Student: Which two sequences do we start from?

Tutor: The target is a protein-tyrosine-phosphatase from Eubacteriales, possibly one domain of a longer protein; such enzymes remove phosphate from tyrosines. The binder is a 71-residue minibinder.

Target: MSGFYDLHTHILPHVDDGARDMEETRKILEKEYQDGVRTIFATSHYRRNMFEPSMEKIREQYALVKAEAARLYPDLRILLGCEFHANMDMVEVLDAGGRPTLGESRCVLTEFSERSDFRMIQERCYALLTHGYEPVVAHAERYPAIFKSLDNLEQLVDMGAYIQMNAGSIIGAEGFTMKRFCKKAMKRNLLHFVGSDAHNMKDRAPSMGKCAAYIEKTMGREYMEKILMKNPREIIEEGR
Starting binder: MSEELKEKMVALLKELHAEMMEEGDNESLDSENFVKKSIILYLLQNGIDLTDEQTEFLYDEYKKMLAAYRA

Folding the sequences together gives this model.
Amino acid sequence: MSGFYDLHTHILPHVDDGARDMEETRKILEKEYQDGVRTIFATSHYRRNMFEPSMEKIREQYALVKAEAARLYPDLRILLGCEFHANMDMVEVLDAGGRPTLGESRCVLTEFSERSDFRMIQERCYALLTHGYEPVVAHAERYPAIFKSLDNLEQLVDMGAYIQMNAGSIIGAEGFTMKRFCKKAMKRNLLHFVGSDAHNMKDRAPSMGKCAAYIEKTMGREYMEKILMKNPREIIEEGR
Amino acid sequence: MSEELKEKMVALLKELHAEMMEEGDNESLDSENFVKKSIILYLLQNGIDLTDEQTEFLYDEYKKMLAAYRA
């Protein structure tokens, strides 16, 4: 049986502001597994002037985490991606194979600055789409330009972008107003993926189990399975 | 803070409070962190970027509204 997919994590140690070491990675993996997650994308930050780990370092830590996951939980799969902070060189970097896409697909987990206006977000997504990439907008609910207007979120979907929201936002960790925004997005069929955005076992711990239960209660089992299982499998893994 | 802005902020808080009561999540209604985040984001959606002092003021008003609702 396929379990849940977590589309967005920072479980590779020593490469960004995520897991500090393998011990913290193991604790995150344990929590994810207990929550029913069976496929995790490791999506370490890439952001010029802030997080620029070498691909050698990324592949080394990825191999170590895959081996540890296989040792602890033989049916837990770890795939590679990158939370790519959008910039003018993004398409060039991706074309050169400089940073990984989600699971070697055409999908790119794409982050923006909190202060980005909606036009900039649209232009970056359009650039990716016109060069054969499929943007997955990371934690789309967190950008004021989107949070202020559900119609803006719909415009991104209509353009061809996929939408990832954080499990914590959906279940209310960021308050009622954010939880309601996420619920409205689900009711309008604007959500494609969930990720934990897990960094540690403290203030940014994964909550995929509570999120799955909440989505099932709110939108039904078939919808929950679509967002947490079917979409990642069909759009990312089978869409290679 | 002007009385006009204060009145606008309190009116928005009343709208948020009403919506929160309709959804009926009693455990979260008493959480200071949950409520303050809700207030900050609701005001942001309505074009108001709250200071810390304004957030504390609205939270105090919220507590009064919640107490009155439960009476």

Nothing here has been tested at the bench: the structures and the effects on binding are all a model's predictions. Whether any of these designs really binds is unknown.

Student: Where does the binder sit?

Tutor: On a patch of the target made of helix residues Pro144, Phe147, Lys148, Phe176, Thr177, Arg180 and Phe181, plus the loop Gly172 to Gly175. The binder uses its helices 1 and 3. From helix 1, Leu16, Glu19, Met20 and Glu23 lie against the target's Phe176, and Glu19 and Glu23 also form salt bridges with the target's Arg180 and Lys183. From helix 3, Lys37 pairs with the target's Glu174, Ser38 hydrogen-bonds around Phe176 and Thr177, and Leu41, Tyr42, Leu44 and Gln45 cover the stretch from Phe147 to Met178.

Student: The first round makes one change, His17Phe, on helix 1. What does His17 touch, and what does an aromatic ring do there?

Tutor: His17 has no steady contact with the target. The change is predicted to leave the stability of the complex about where it was, so the baseline stays as it is. Phe17 finds no steady contact either, which probably explains the result: a larger hydrophobic side chain adds little if it doesn't reach the target.

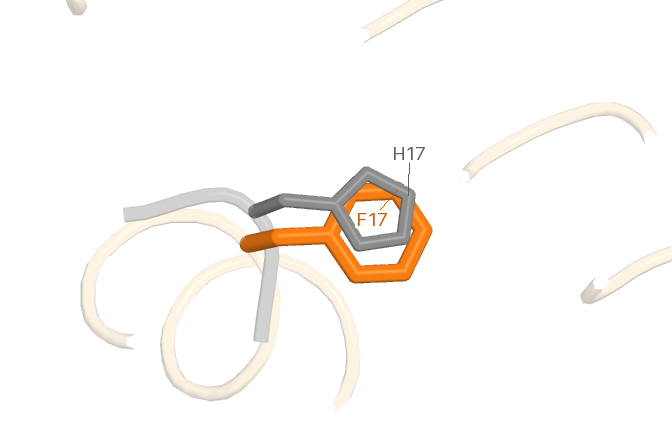
Close-up of His17Phe, with the old side chain gray and the new one orange; target residues would be blue, but none is close enough to be drawn. Only one of the repeated predictions is pictured each time, with dashes for its possible hydrogen bonds; the text counts only contacts that most of the models share.

Student: Next is Leu41Gly, in the middle of helix 3. Isn't Leu41 part of the interface?

Tutor: It is. Leu41 packs against the target's Phe147, Thr177 and Met178, and glycine removes that whole side chain. Even so, this change is predicted to stabilize the complex, plainly, and it is carried forward into the baseline.

Gly41 keeps only a marginal touch on Phe147 and Thr177. Its neighbors do more: the binder's Leu44 now also packs on Pro144 and Phe147, and Gln45 on Thr177. Glu23 loses its salt bridge with Lys183. One inference is that removing bulk at 41 lets the neighboring side chains sit closer to the target. The contacts don't prove it, and glycine usually carries a cost inside a helix.

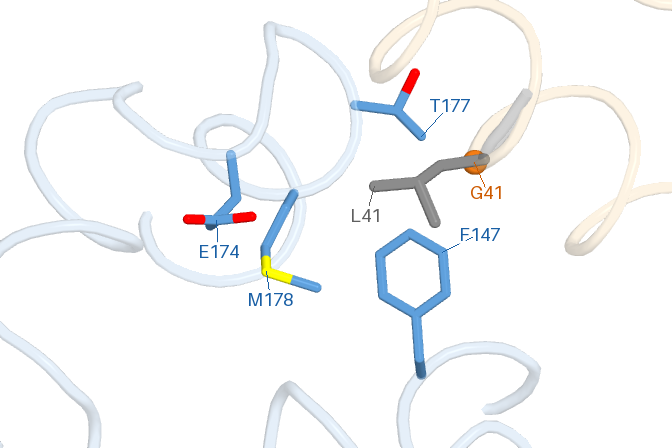
Close-up of Leu41Gly, with the target's Phe147, Glu174, Thr177 and Met178.

Student: The third round combines Met20Phe, Asn33Gln and Gln45Asn. What do the old residues do?

Tutor: Met20 packs on the target's Phe176. Asn33 has no steady contact. Gln45 packs on Phe147 and Thr177, and its side chain hydrogen-bonds to the backbone of Phe147. Together the three changes are predicted to destabilize the complex strongly, and the baseline is kept.

The model finds no placement of this variant that it trusts, so there are no new contacts to read. Two of the three positions touch the target, and this round can't say which change does the damage.

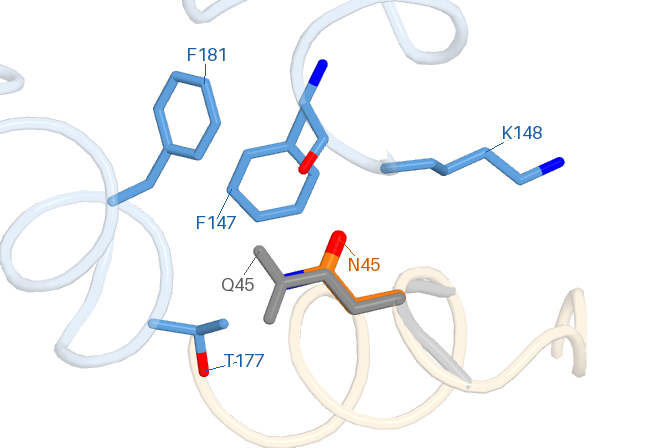
Close-up of Gln45Asn, laid onto the earlier design's pose, with the target's Phe147, Lys148, Thr177 and Phe181.

Student: Then Asp30Asn, on the short helix 2. Does losing a negative charge matter there?

Tutor: Asp30 has no steady contact with the target. The complex is predicted to be neither stabilized nor destabilized to any real degree, and Asp30 stays. Asn30 touches nothing steadily either. Elsewhere, the backbone of Tyr42 gains a hydrogen bond to the target's Thr177, while Phe34 loses its packing on Gly172. The likely reason for so small an effect is that position 30 lies away from the interface.

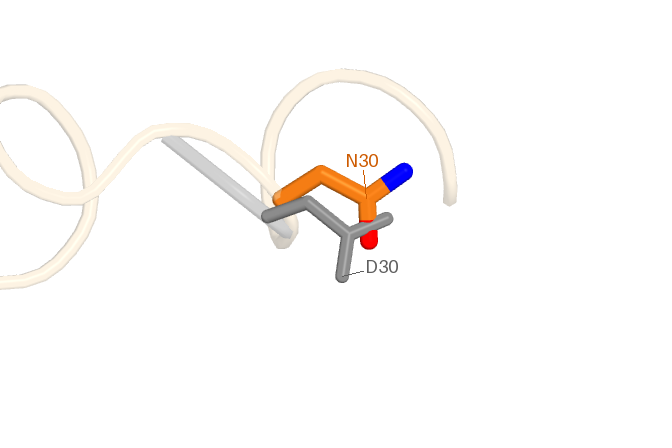
Close-up of Asp30Asn, with no target residue close enough to be drawn.

Student: The next round changes Glu19Met, Gly24Val and Ser28Asn together. Glu19 has a salt bridge, so what is at stake?

Tutor: Glu19 packs on the target's Phe176 and pairs with Arg180. Gly24, in the loop after helix 1, and Ser28, on helix 2, have no steady contact. As a set, the changes are predicted to stabilize the complex, again plainly, and all three join the baseline.

Met19 gives up the salt bridge but packs on both Phe176 and Arg180. Val24 now packs on Phe176, while Asn28 still touches nothing. Phe34 loses its packing on Gly172. More hydrophobic surface around the exposed Phe176 ring is a reasonable explanation, but the three changes arrive together, so none can be credited alone.

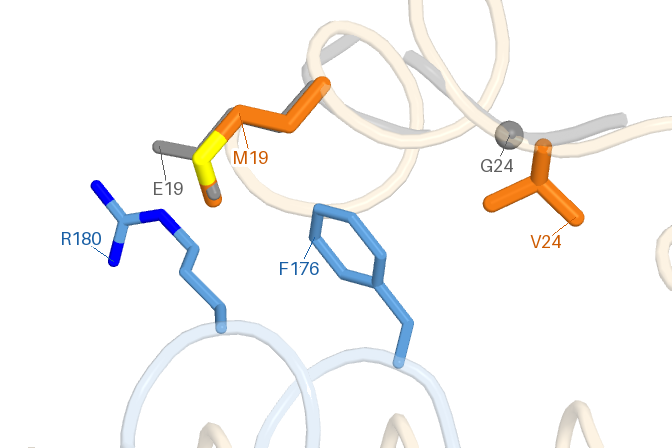
Close-up of Glu19Met and Gly24Val, with the target's Phe176 and Arg180.

Student: Now Met20Ile, Ser38Asn and Tyr42Leu. All three old residues touch the target, don't they?

Tutor: Yes. Met20 packs on Phe176. Ser38 packs there too, its side chain hydrogen-bonds to the backbone of Phe176, and its own backbone hydrogen-bonds to Thr177. Tyr42 packs on Thr177. The combined change is predicted to destabilize the complex by a wide margin, so the baseline stands.

Again the model offers no dependable pose, and so no new contacts. Disturbing three contact positions at once may be too much, but the share of each remains unknown.

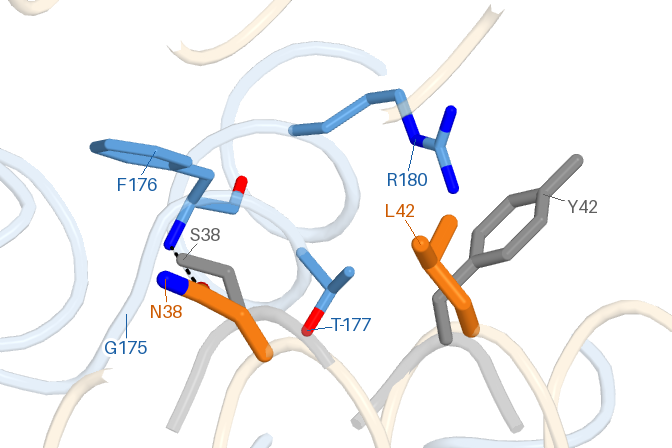
Close-up of Ser38Asn and Tyr42Leu, with the target's Gly175, Phe176, Thr177 and Arg180.

Student: Lys37His comes next, alone. What does Lys37 contribute?

Tutor: It packs on the target's Glu174 and forms a salt bridge with it. Histidine is predicted to destabilize the complex, clearly though not drastically, so Lys37 is kept. His37 still packs on Glu174, but the salt bridge is gone. Histidine is mostly neutral near physiological pH, so a weaker match to the acidic Glu174 is the likely reason.

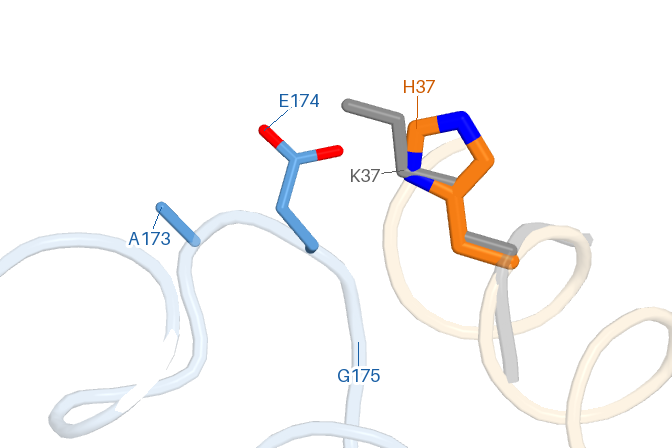
Close-up of Lys37His, with the target's Ala173, Glu174 and Gly175.

Student: And Ser38Thr? That adds only a methyl group beside Phe176.

Tutor: Ser38 makes the two hydrogen bonds and the packing described earlier. The change is predicted to have no appreciable effect on stability, and serine stays in the baseline. Thr38 repeats every one of those contacts. Threonine keeps the hydroxyl group, which probably explains why so little changes.

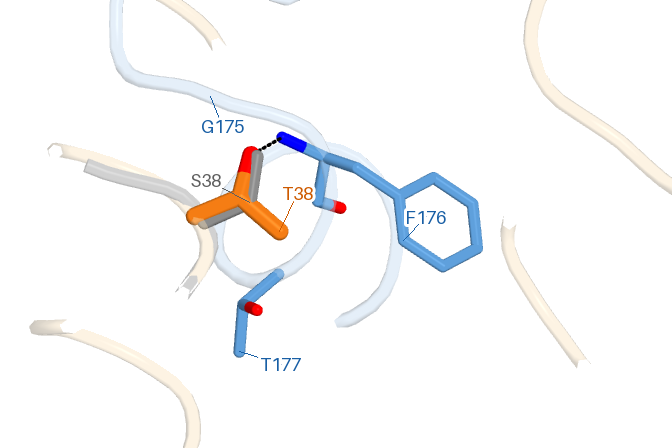
Close-up of Ser38Thr, with the target's Gly175, Phe176 and Thr177.

Student: Glu23Gln removes a charge from helix 1. Does Glu23 still need it?

Tutor: In the current baseline Glu23 packs on Phe176 and has no salt bridge. Glutamine is predicted to make the complex neither noticeably more nor less stable, and Glu23 remains. Gln23 packs on Phe176 in the same way. The two side chains are nearly equal in size, so the packing seems to matter more here than the charge.

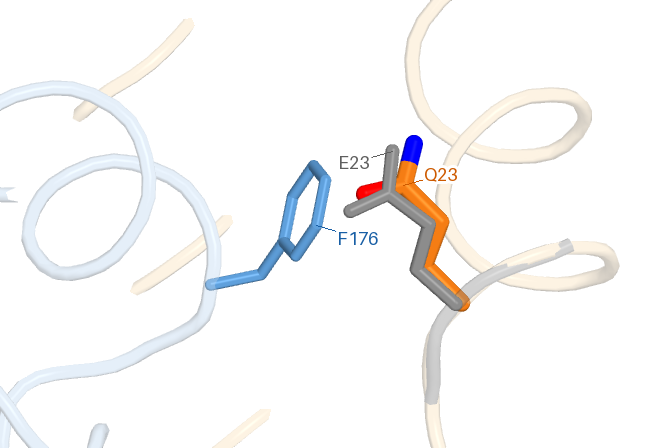
Close-up of Glu23Gln, with the target's Phe176.

Student: The following round joins Met20Asn, Lys37Arg and Ser38Met. Arginine keeps the positive charge, at least.

Tutor: It does, but the other two changes alter the chemistry next to Phe176. Met20 packs on that ring, Lys37 pairs with Glu174, and Ser38 holds its hydrogen bonds to Phe176 and Thr177. The trio is predicted to destabilize the complex severely, and the baseline is unchanged.

No pose is reliable enough to show new contacts. Asn20 is more polar than methionine, and Met38 lacks a hydroxyl group; either could hurt, but the round doesn't separate them, nor does it clear Lys37Arg.

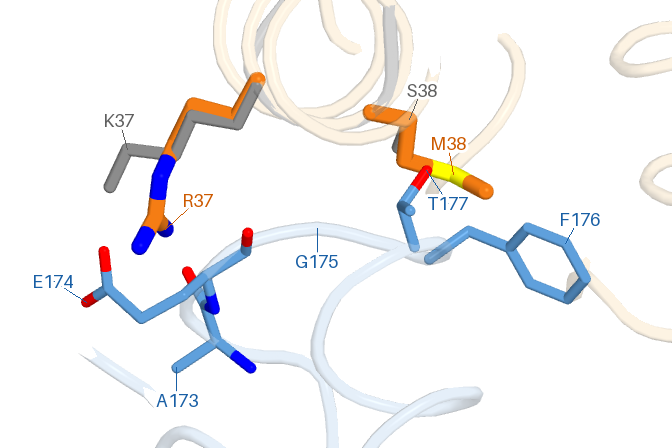
Close-up of Lys37Arg and Ser38Met, laid onto the earlier design's pose, with the target's Ala173, Glu174, Gly175, Phe176 and Thr177.

Student: Next, Gln45Arg by itself. Could a longer side chain still reach Phe147?

Tutor: Gln45 packs on Phe147 and Thr177 and hydrogen-bonds to the backbone of Phe147. Arg45 does reach, and it keeps all of those contacts. Yet the change is predicted to destabilize the complex greatly, so glutamine stays. What is new is a positive charge close to the target's Lys184. Repulsion between like charges is the likeliest reason visible in the contacts, though the size of the effect may have other causes.

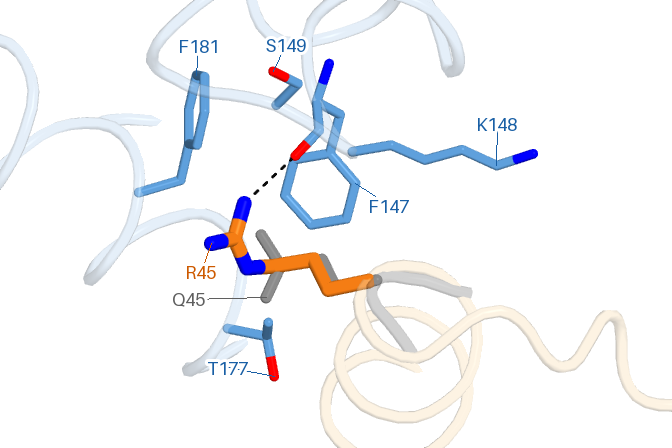
Close-up of Gln45Arg, with the target's Phe147, Lys148, Ser149, Thr177 and Phe181.

Student: Then Met20Ile, Lys37Gly and Gln45Leu together. What happens to the three contacts?

Tutor: Before the round, Met20 packs on Phe176, Lys37 pairs with Glu174, and Gln45 has its packing and hydrogen bond at Phe147. The set is predicted to destabilize the complex heavily, and none of it is carried forward.

The binder shifts on the target. Ile20 has no steady contact, Gly37 only grazes Glu174, Gly175 and Thr177, and Leu45 packs on Phe147 and Thr177 without the hydrogen bond. Val24 leaves Phe176, and Ser38's backbone bond and Tyr42's packing at Thr177 disappear. New salt bridges join the binder's Glu22, Glu23 and Glu27 to the target's Arg180, Lys179 and Lys210. They apparently don't make up for the losses, but no single change can be blamed.

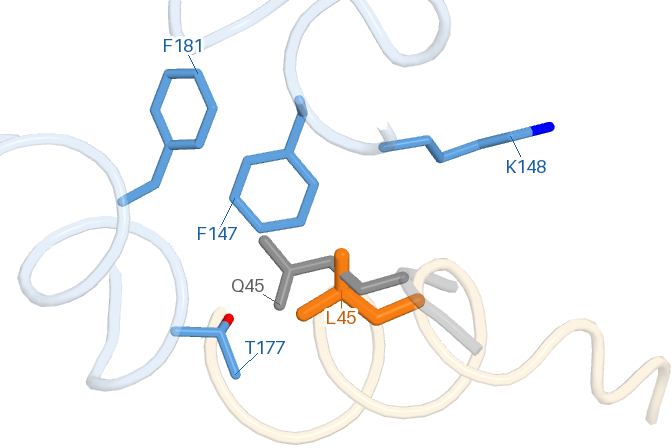
Close-up of Gln45Leu, with the target's Phe147, Lys148, Thr177 and Phe181.

Student: Now Ala18Asp, Leu44Lys and Gln45Glu. Two acids and a lysine?

Tutor: Ala18 has no steady contact. Leu44 packs on Pro144, Phe147 and Lys148, and Gln45 keeps its usual hold on Phe147 and Thr177. This combination is also predicted to destabilize the complex strongly, so the baseline holds.

The model gives no trustworthy pose. Lys44 would put a positive charge where leucine packs beside the target's Lys148, which is a plausible problem, but the changes are not tested separately.

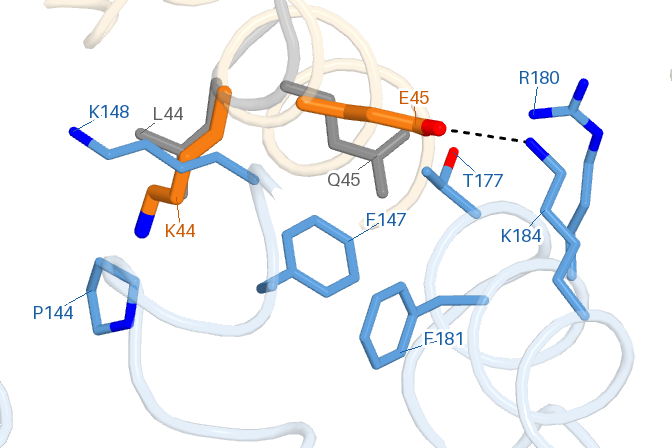
Close-up of Gln45Glu and Leu44Lys, with the target's Pro144, Phe147, Lys148, Thr177, Arg180, Phe181 and Lys184.

Student: Gln45Leu now comes alone. Can packing replace the hydrogen bond?

Tutor: That is exactly what it tests, since Gln45 has both. The change is predicted to destabilize the complex by a large amount, and Gln45 is retained. Leu45 packs on Phe147 and Thr177 and adds Lys148, but it can't form the hydrogen bond to Phe147's backbone. Losing that polar contact is the likely reason.

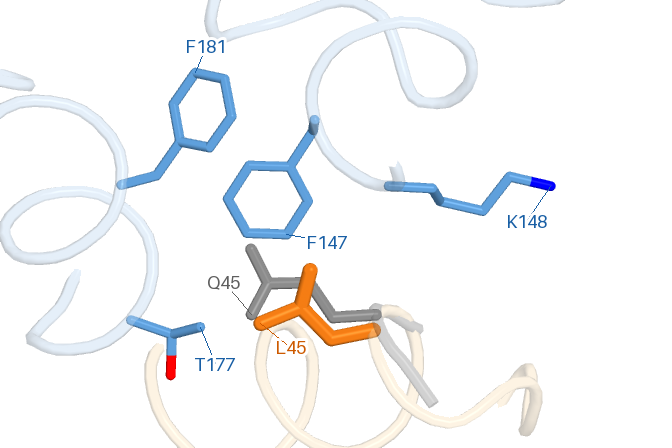
Close-up of Gln45Leu as a single change, with the target's Phe147, Lys148, Thr177 and Phe181.

Student: And Gln45Asn alone, which keeps the amide but shortens the side chain?

Tutor: The old contacts are the same: packing on Phe147 and Thr177, plus the hydrogen bond. Asparagine is predicted to destabilize the complex strongly, and the baseline keeps Gln45. Asn45 still hydrogen-bonds to the backbone of Phe147, but its packing on Phe147 and Thr177 is gone, probably because it is shorter. So this change is damaging by itself, while Met20Phe, its partner in an earlier round, remains unjudged.

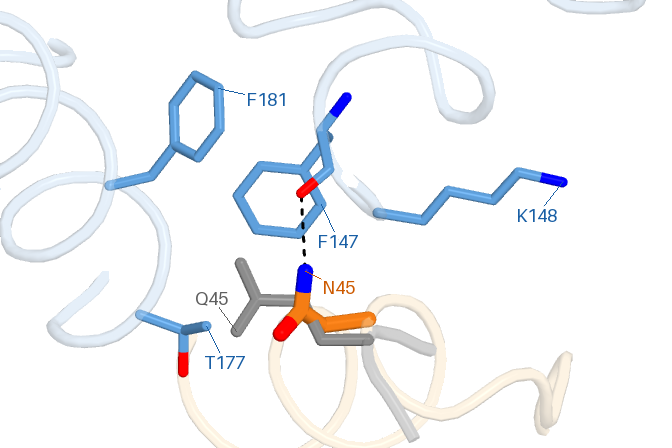
Close-up of Gln45Asn as a single change, with the target's Phe147, Lys148, Thr177 and Phe181.

Student: Which design is the overall best, then?

Tutor: The baseline carrying Leu41Gly, Glu19Met, Gly24Val and Ser28Asn. Compared with the starting binder, these changes together are predicted to stabilize the complex by a large margin.

Final binder: MSEELKEKMVALLKELHAMMMEEVDNENLDSENFVKKSIIGYLLQNGIDLTDEQTEFLYDEYKKMLAAYRA

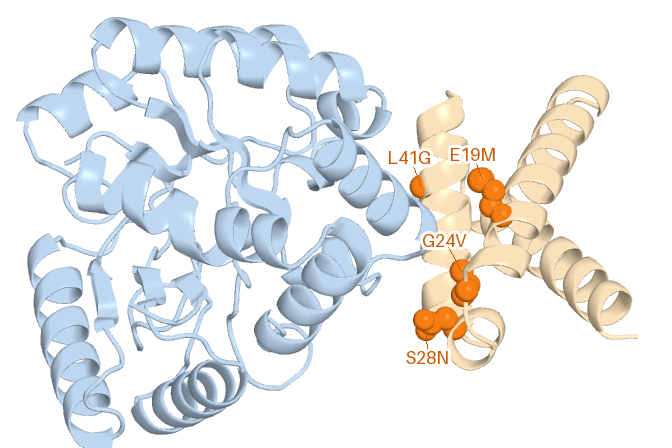
The whole final complex, with the target pale blue, the binder pale orange and the side chains that differ from the start shown as orange spheres.

Student: What does this target want from a binder?

Tutor: The predictions favor a hydrophobic cover over the target's Phe176. Leu16, Met19, Met20 and Val24 provide it, with Phe34 and Glu23 alongside. Met19 and Val24 come from a favorable set, so their separate worth is open. Every change at Met20 sits in an unfavorable set, so keeping it is the cautious choice.

At 37, a positively charged side chain facing Glu174 is favored: histidine alone is worse, while arginine is never tested alone. At 38, a small side chain with a hydroxyl group suits the site, as serine and threonine do about equally well. Asparagine and methionine there appear only in failing combinations.

Position 45 gives the clearest lesson. It favors an uncharged side chain that is long enough to pack on Phe147 and Thr177 and can also hydrogen-bond to Phe147's backbone. Leucine loses the bond, asparagine loses the packing, and arginine keeps both but brings its charge near Lys184. Glycine at 41 is favored over leucine, perhaps because it makes room for Leu44 and Gln45. Leu44 and Tyr42 are best left alone until they are tested singly.

Student: And what should a designer avoid?

Tutor: Avoid adding positive charge near Lys148 and Lys184, giving up the Glu174 salt bridge, and changing several contact residues at once. Don't expect much from positions that miss the target, such as 17 and 30. And don't judge a residue by its contact alone: Leu41 touches the target, yet the predictions favor glycine in its place.